Student: The target is an anti-sigma factor antagonist from Streptosporangiales: MQHEHGLTVTLRPHSAHLHTVLVAGDLDHHTAFRLRAALDEIALAPGAGVVIDLSAMTFCDSTGISILVAAHQRAHEAGAALALAGMERDIVYVFQIMGLDRLLALYDTPEEAIAALRRPREG

The starting binder is a nanobody: QLQLVESGGGLVQAGGSLRLSCTASGSNNDMGWFRQGPGKEREFVAYIYGEYIFKYYADSVKGRFTISRDNAKNTLYLQMNSLKSEDTAVYYCAAIIDGPRITFVWGKGTRVTVSS

Predicted structure:
Amino acid sequence: MQHEHGLTVTLRPHSAHLHTVLVAGDLDHHTAFRLRAALDEIALAPGAGVVIDLSAMTFCDSTGISILVAAHQRAHEAGAALALAGMERDIVYVFQIMGLDRLLALYDTPEEAIAALRRPREG
Amino acid sequence: QLQLVESGGGLVQAGGSLRLSCTASGSNNDMGWFRQGPGKEREFVAYIYGEYIFKYYADSVKGRFTISRDNAKNTLYLQMNSLKSEDTAVYYCAAIIDGPRITFVWGKGTRVTVSS
């Protein structure tokens, strides 16, 4: 089903503690509320994981980056893990310049991110 | 076009403090500090997201540096305390510019030299 509003967010549980969030379209100041709302539905706790699949994201502005960083902060505060996957190279470069690749777990594909978050995280 | 002008760099002894300023020619809420040491690549120092005032720091400066912003003056600050020789670098202010693609605007930099 096509959306006429520029962003589609699909939330899917993978297991009791792992969710994926598929973002398709433009993530900007007009649409970011949809991603925020979807993320708010995920119960975050120690051992929980979220993969945000950005492979179908076609555009991202500074509001979009802010929402992704806020999602990381919320997960970190709850003791949960968050990963971003599939971003276009140009956007990855922006994150690298900002040092966000050191803050955020970035993966080339959602499959790699899912595999990483399924591993035991015990120290 | 957004222009960024850094100031406040200089020579300071180890253990000392210095405050950097970056004045923007227009409003921008997403600004940060970067640095490039001798023979090194440019690296992230600190960033602030103005809308939610979310601050993020590189591990090497956490607890010693404080980023802040005066929105009325369009000015970003970096308070640097307990300076070490490894903090010697040219410090750059940067801001995100939205458009068809996200890009950065960079200042020309201000030099900080930490002597022993």

Tutor: All structures and binding outcomes here are computed predictions, not measurements.

Student: Numbering each chain sequentially, the first round combines P100F and F104N. Binder Pro100 grazes target Phe59, while Phe104 rests against target Val94, Ile97 and Met98. Does the pair strengthen binding?

Tutor: No, predicted binding weakens, and no reliable pose emerges. Polar asparagine probably suits that hydrophobic patch poorly, though either substitution could be responsible.

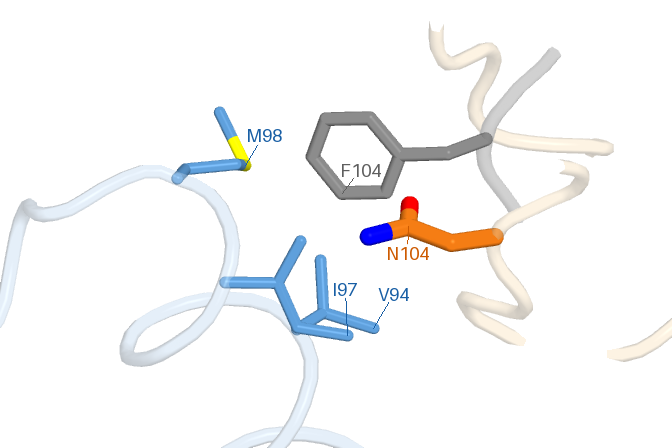
F104N beside target Val94, Ile97 and Met98, with the old side chain gray, the new one orange and target residues blue. In every panel, a dashed line is a polar contact in that particular model; the text follows the consensus of the predictions, so the two can differ.

Student: Binder Tyr56 touches target Leu103, and Ile102 meets target Cys60, Asp61, Ile65 and Val94. Does Y56F with I102H improve the starting design?

Tutor: No, modelled binding is worse, and the pose is uncertain. Histidine may be too polar beside Ile65 and Val94, but this round cannot separate the substitutions.

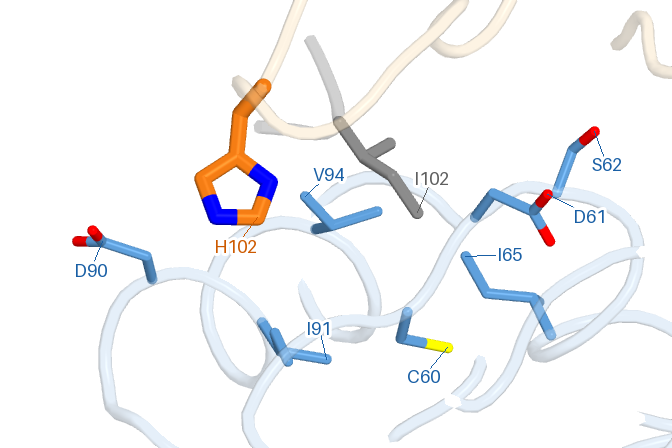
I102H, laid onto the earlier pose, near target Cys60, Asp61, Ile65 and Val94.

Student: Binder Phe54 lies against target Val69 and Gln73. After F54M, how well does the nanobody bind?

Tutor: About as well as before, by prediction, so the starting design stays. Methionine finds no lasting contact, suggesting that the ring contributes little in this design.

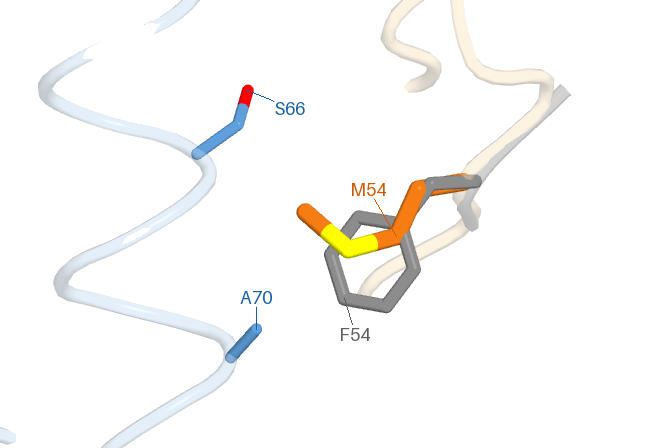
F54M near target Ser66 and Ala70, with the old binder laid onto the new pose.

Student: F104W enlarges the binder ring facing target Val94, Ile97 and Met98. Does the variant gain or lose affinity?

Tutor: It loses predicted affinity and cannot be placed with confidence. Tryptophan is also hydrophobic and aromatic, so size or shape probably matters here.

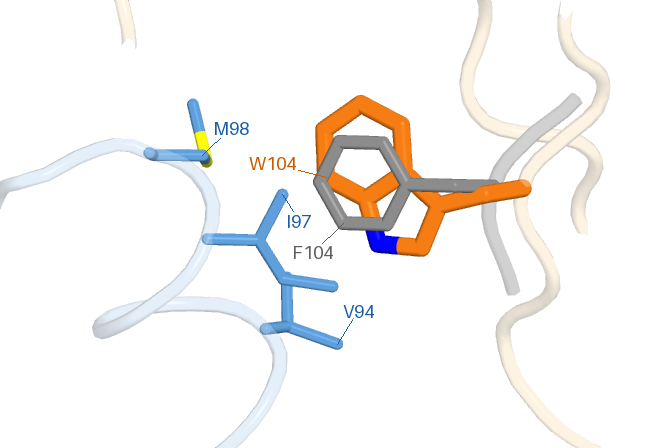
F104W beside target Val94, Ile97 and Met98.

Student: Does F104H, putting a smaller ring against that same patch, disrupt association?

Tutor: Yes, modelled association suffers, again without a dependable pose. The patch seems to prefer phenylalanine's combination of moderate size and nonpolar surface.

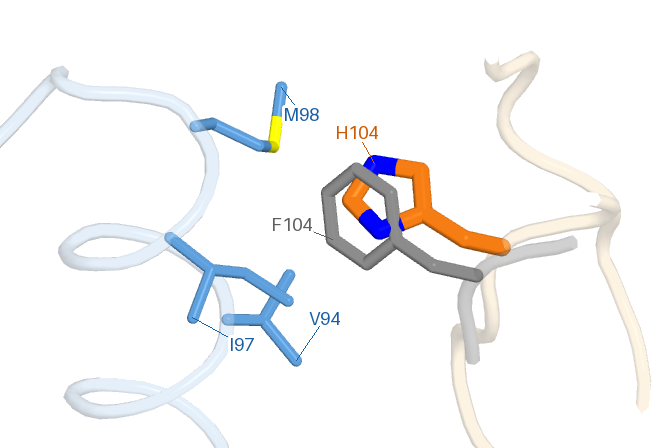
F104H beside target Val94, Ile97 and Met98.

Student: Binder Tyr49 touches target Ser66. Does removing its hydroxyl with Y49F make association less stable?

Tutor: No, predicted association becomes far more stable, making this the best design so far. Phe49 contacts target Ile65, Ser66 and Met98, and binder Tyr52 now leans against target Arg36. Without a hydroxyl that is costly to bury, the ring can probably settle onto the nonpolar faces of the target's helices.

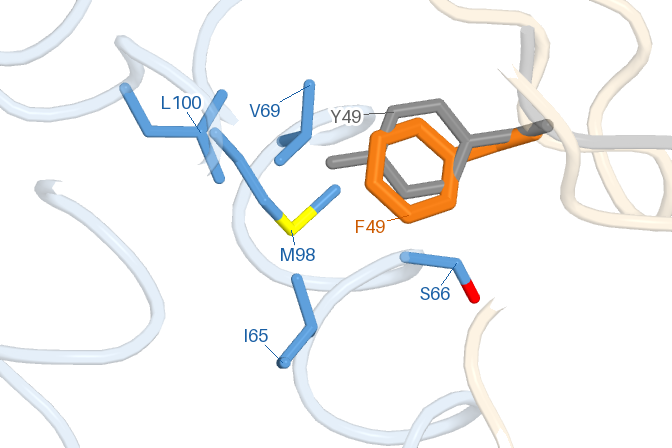
Y49F among target Ile65, Ser66, Val69, Met98 and Leu100.

Student: With Phe49 carried forward, binder Tyr56 contacts target Leu100 and Leu103. Does Y56I bring stronger binding?

Tutor: No, computed binding roughly matches the best design so far, and tyrosine stays. Isoleucine only skims target Val69, Gln73 and Leu100, so close contact with those leucines appears dispensable here.

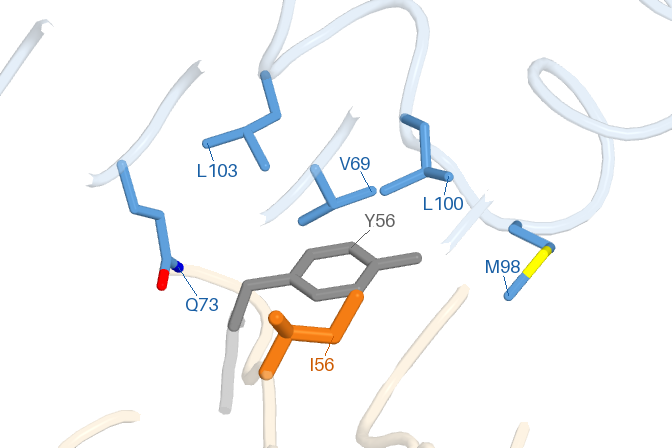
Y56I near target Val69, Gln73, Leu100 and Leu103.

Student: Binder Tyr52 sits against target Arg36 and Ile67. Does Y52I improve binding?

Tutor: Yes, the predicted gain is large, and Y52I is kept. Ile52 meets target Val69 and Ala70 instead, where a compact, branched side chain plausibly fits the helix better. Neighbours shift too: binder Phe49 reaches target Leu100, Phe54 trades target Ala70 for Leu103, and binder Tyr56 leaves Leu103.

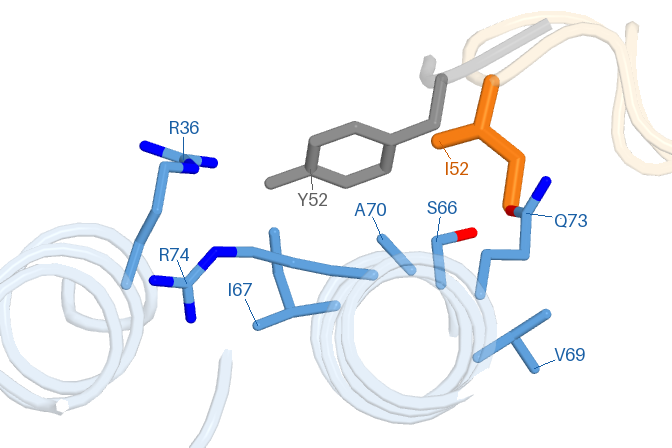
Y52I near target Arg36, Ile67, Val69 and Ala70.

Student: Binder Phe49 now touches target Ile65, Val69, Met98 and Leu100, while Ile96 touches target Ser62 and Met98. How is binding after F49L with I96L?

Tutor: Better, the predictions say, so both join the best design so far. Leu49 retains only target Val69, and Leu96 keeps the same partners. Binder Glu51 gains contact and a hydrogen bond with target Thr63, and Ile52 reaches target Ser66. The benefit may come from the interface resettling, but neither substitution can take sole credit.

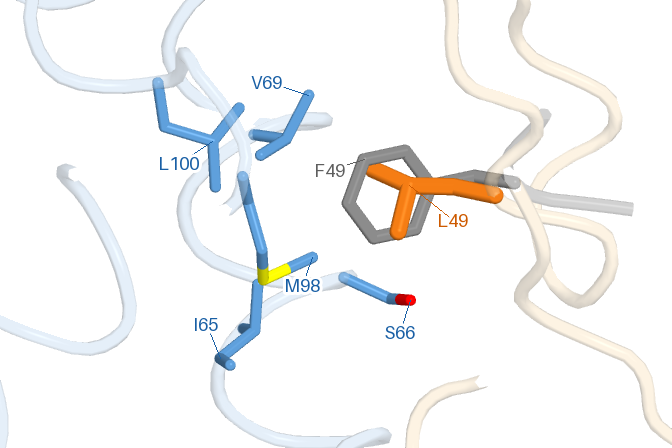
F49L among target Ile65, Val69, Met98 and Leu100.

Student: Binder Phe54 contacts target Val69, Gln73 and Leu103, and Phe104 still covers target Val94, Ile97 and Met98. Does F54N with F104L gain or lose affinity?

Tutor: It loses a great deal of predicted affinity. Asn54 hydrogen-bonds to target Ser66, but Leu104 reaches only Ile97, and binder Glu51 loses target Thr63. New polar contacts probably cannot repay the hydrophobic coverage lost with both rings.

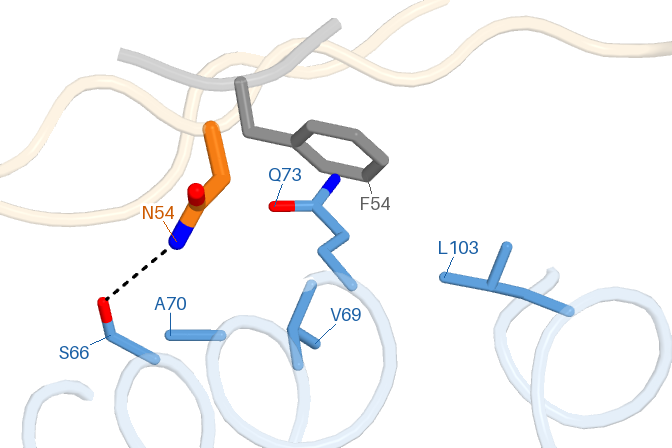
F54N near target Ser66, Val69, Gln73 and Leu103.

Student: Binder Ile52 lies along target Ser66, Val69 and Ala70, while binder Gly99 brushes target Phe59. Does I52S with G99I disrupt association?

Tutor: Yes, severely in the predictions. Ser52 hardly reaches Ser66, Ile99 finds no consistent partner, and the hydrogen bond to target Thr63 disappears. Serine is probably too small and polar to replace isoleucine, though replacing glycine may also hurt.

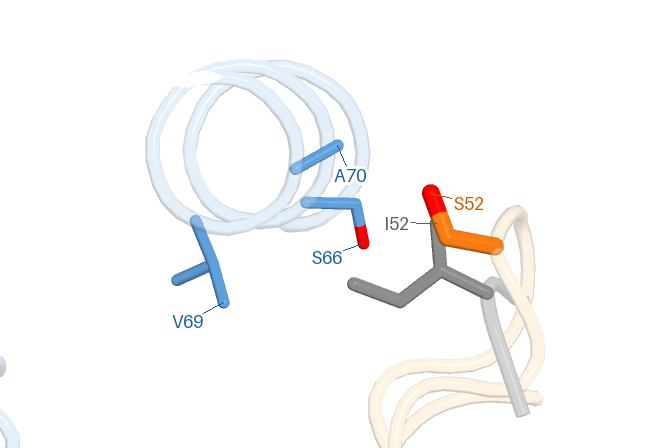
I52S beside target Ser66, Val69 and Ala70.

Student: Binder Glu51 hydrogen-bonds to target Thr63, and Leu96 touches target Ser62 and Met98. Does E51T with L96Y destabilize the complex?

Tutor: Yes, it is predicted to be far less stable. Thr51 loses that bond and merely grazes target Ser66. Tyr96 hydrogen-bonds to the backbone of target Cys60 and contacts Ser62, Ile65 and Val94, while binder Ile102 loses target Asp61 and Ile65. Tyrosine may crowd its neighbour, although its effect is not isolated.

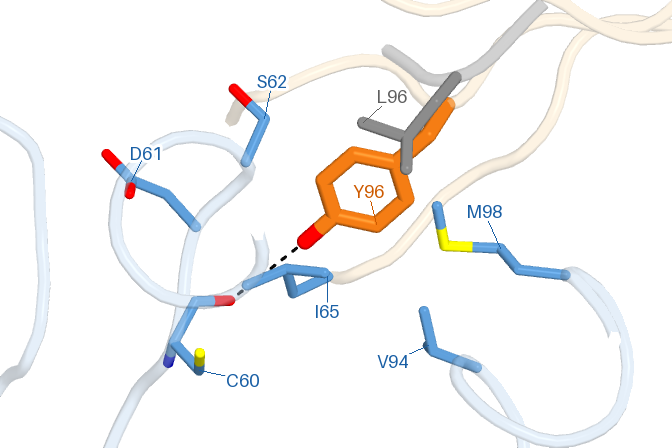
L96Y among target Cys60, Ser62, Ile65, Val94 and Met98.

Student: Binder Gly99 has only that glancing contact with target Phe59. Does G99V alone strengthen binding?

Tutor: No, computed binding weakens. Valine makes no persistent contact, and binder Phe104 loses target Val94. Glycine may allow a loop shape that branched side chains resist, which would also fit the round containing G99I.

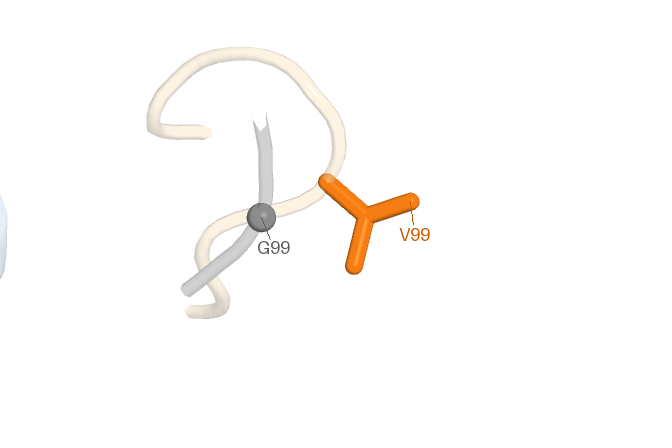
G99V, with no target residue close enough to be drawn.

Student: Binder Asp30 just reaches target Ser62, and Glu51 bonds to target Thr63. Does D30Q with E51D improve binding?

Tutor: No, the pair is predicted to be roughly neutral and is not kept. Gln30 touches target Ser62 and hydrogen-bonds to its backbone, and both new residues bond to target Ser66. These gains may simply offset losing Thr63.

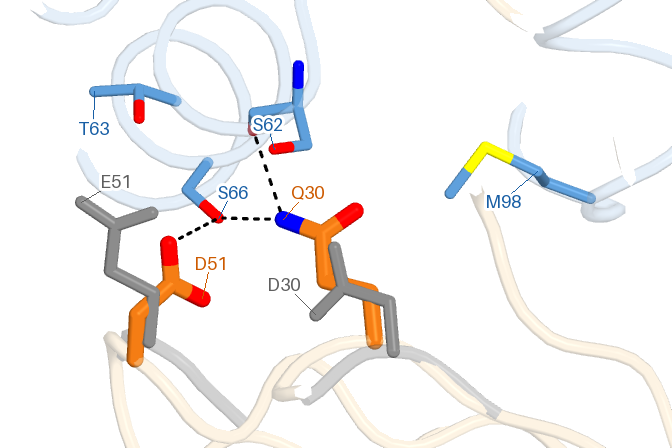
E51D and D30Q near target Ser62, Thr63 and Ser66.

Student: Binder Tyr56 now touches target Met98 and Leu100 and hydrogen-bonds to the Met98 backbone. After Y56W, how well does the nanobody bind?

Tutor: It is expected to bind less well. Tryptophan keeps those interactions and adds target Leu103, but binder Glu51 and Ile52 lose target Thr63 and Ser66, respectively. The larger ring may nudge the binder away from contacts elsewhere.

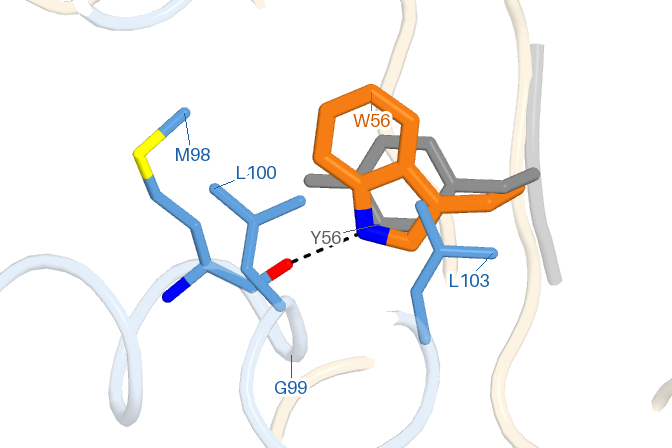
Y56W beside target Met98, Leu100 and Leu103.

Student: Binder Ile102 contacts target Asp61, Ile65 and Val94. Does I102H alone gain or lose affinity?

Tutor: It loses modelled affinity. Histidine keeps Val94 and hydrogen-bonds to the backbone of target Cys60, but gives up Asp61 and Ile65. Nonpolar fit seems worth more than that bond, consistent with the earlier pair containing I102H.

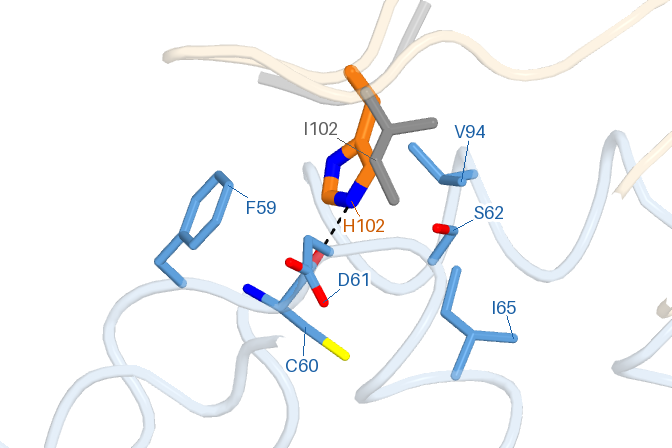
I102H near target Cys60, Asp61, Ile65 and Val94.

Student: Which design is best overall?

Tutor: The one carrying Y49L, Y52I and I96L. Its predicted binding is far better than the starting design's, and its interface is modelled confidently: QLQLVESGGGLVQAGGSLRLSCTASGSNNDMGWFRQGPGKEREFVAYILGEIIFKYYADSVKGRFTISRDNAKNTLYLQMNSLKSEDTAVYYCAALIDGPRITFVWGKGTRVTVSS

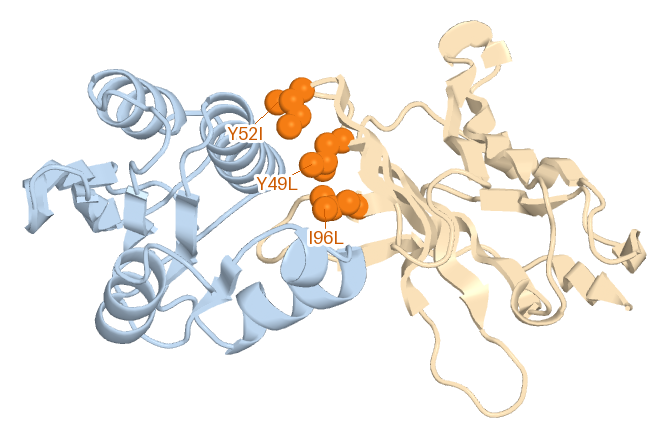
The final complex, with the target pale blue, the binder pale orange and side chains that differ from the start as orange spheres.

Student: What does this target want from a binder?

Tutor: The predictions favor well-fitted hydrophobic side chains against two helical patches. Around target Val94, Ile97 and Met98, they favor binder Phe104 and Ile102, supported by Leu96, Phe34, Phe44, Tyr47 and Trp106. Along target Ile65 to Ala70, they favor isoleucine at binder position 52 and a nonpolar residue at 49, either phenylalanine or, alongside Leu96, leucine. Binder Glu51 and Asp98 supply hydrogen bonds to target Thr63 and Ser62, respectively, though their separate value is untested.

Binder positions 54 and 56 tolerate some smaller nonpolar replacements, while 99 is best left as glycine. The predictions discourage histidine at 102 or 104, tryptophan at 56 or 104, and trading hydrophobic fit for an extra hydrogen bond.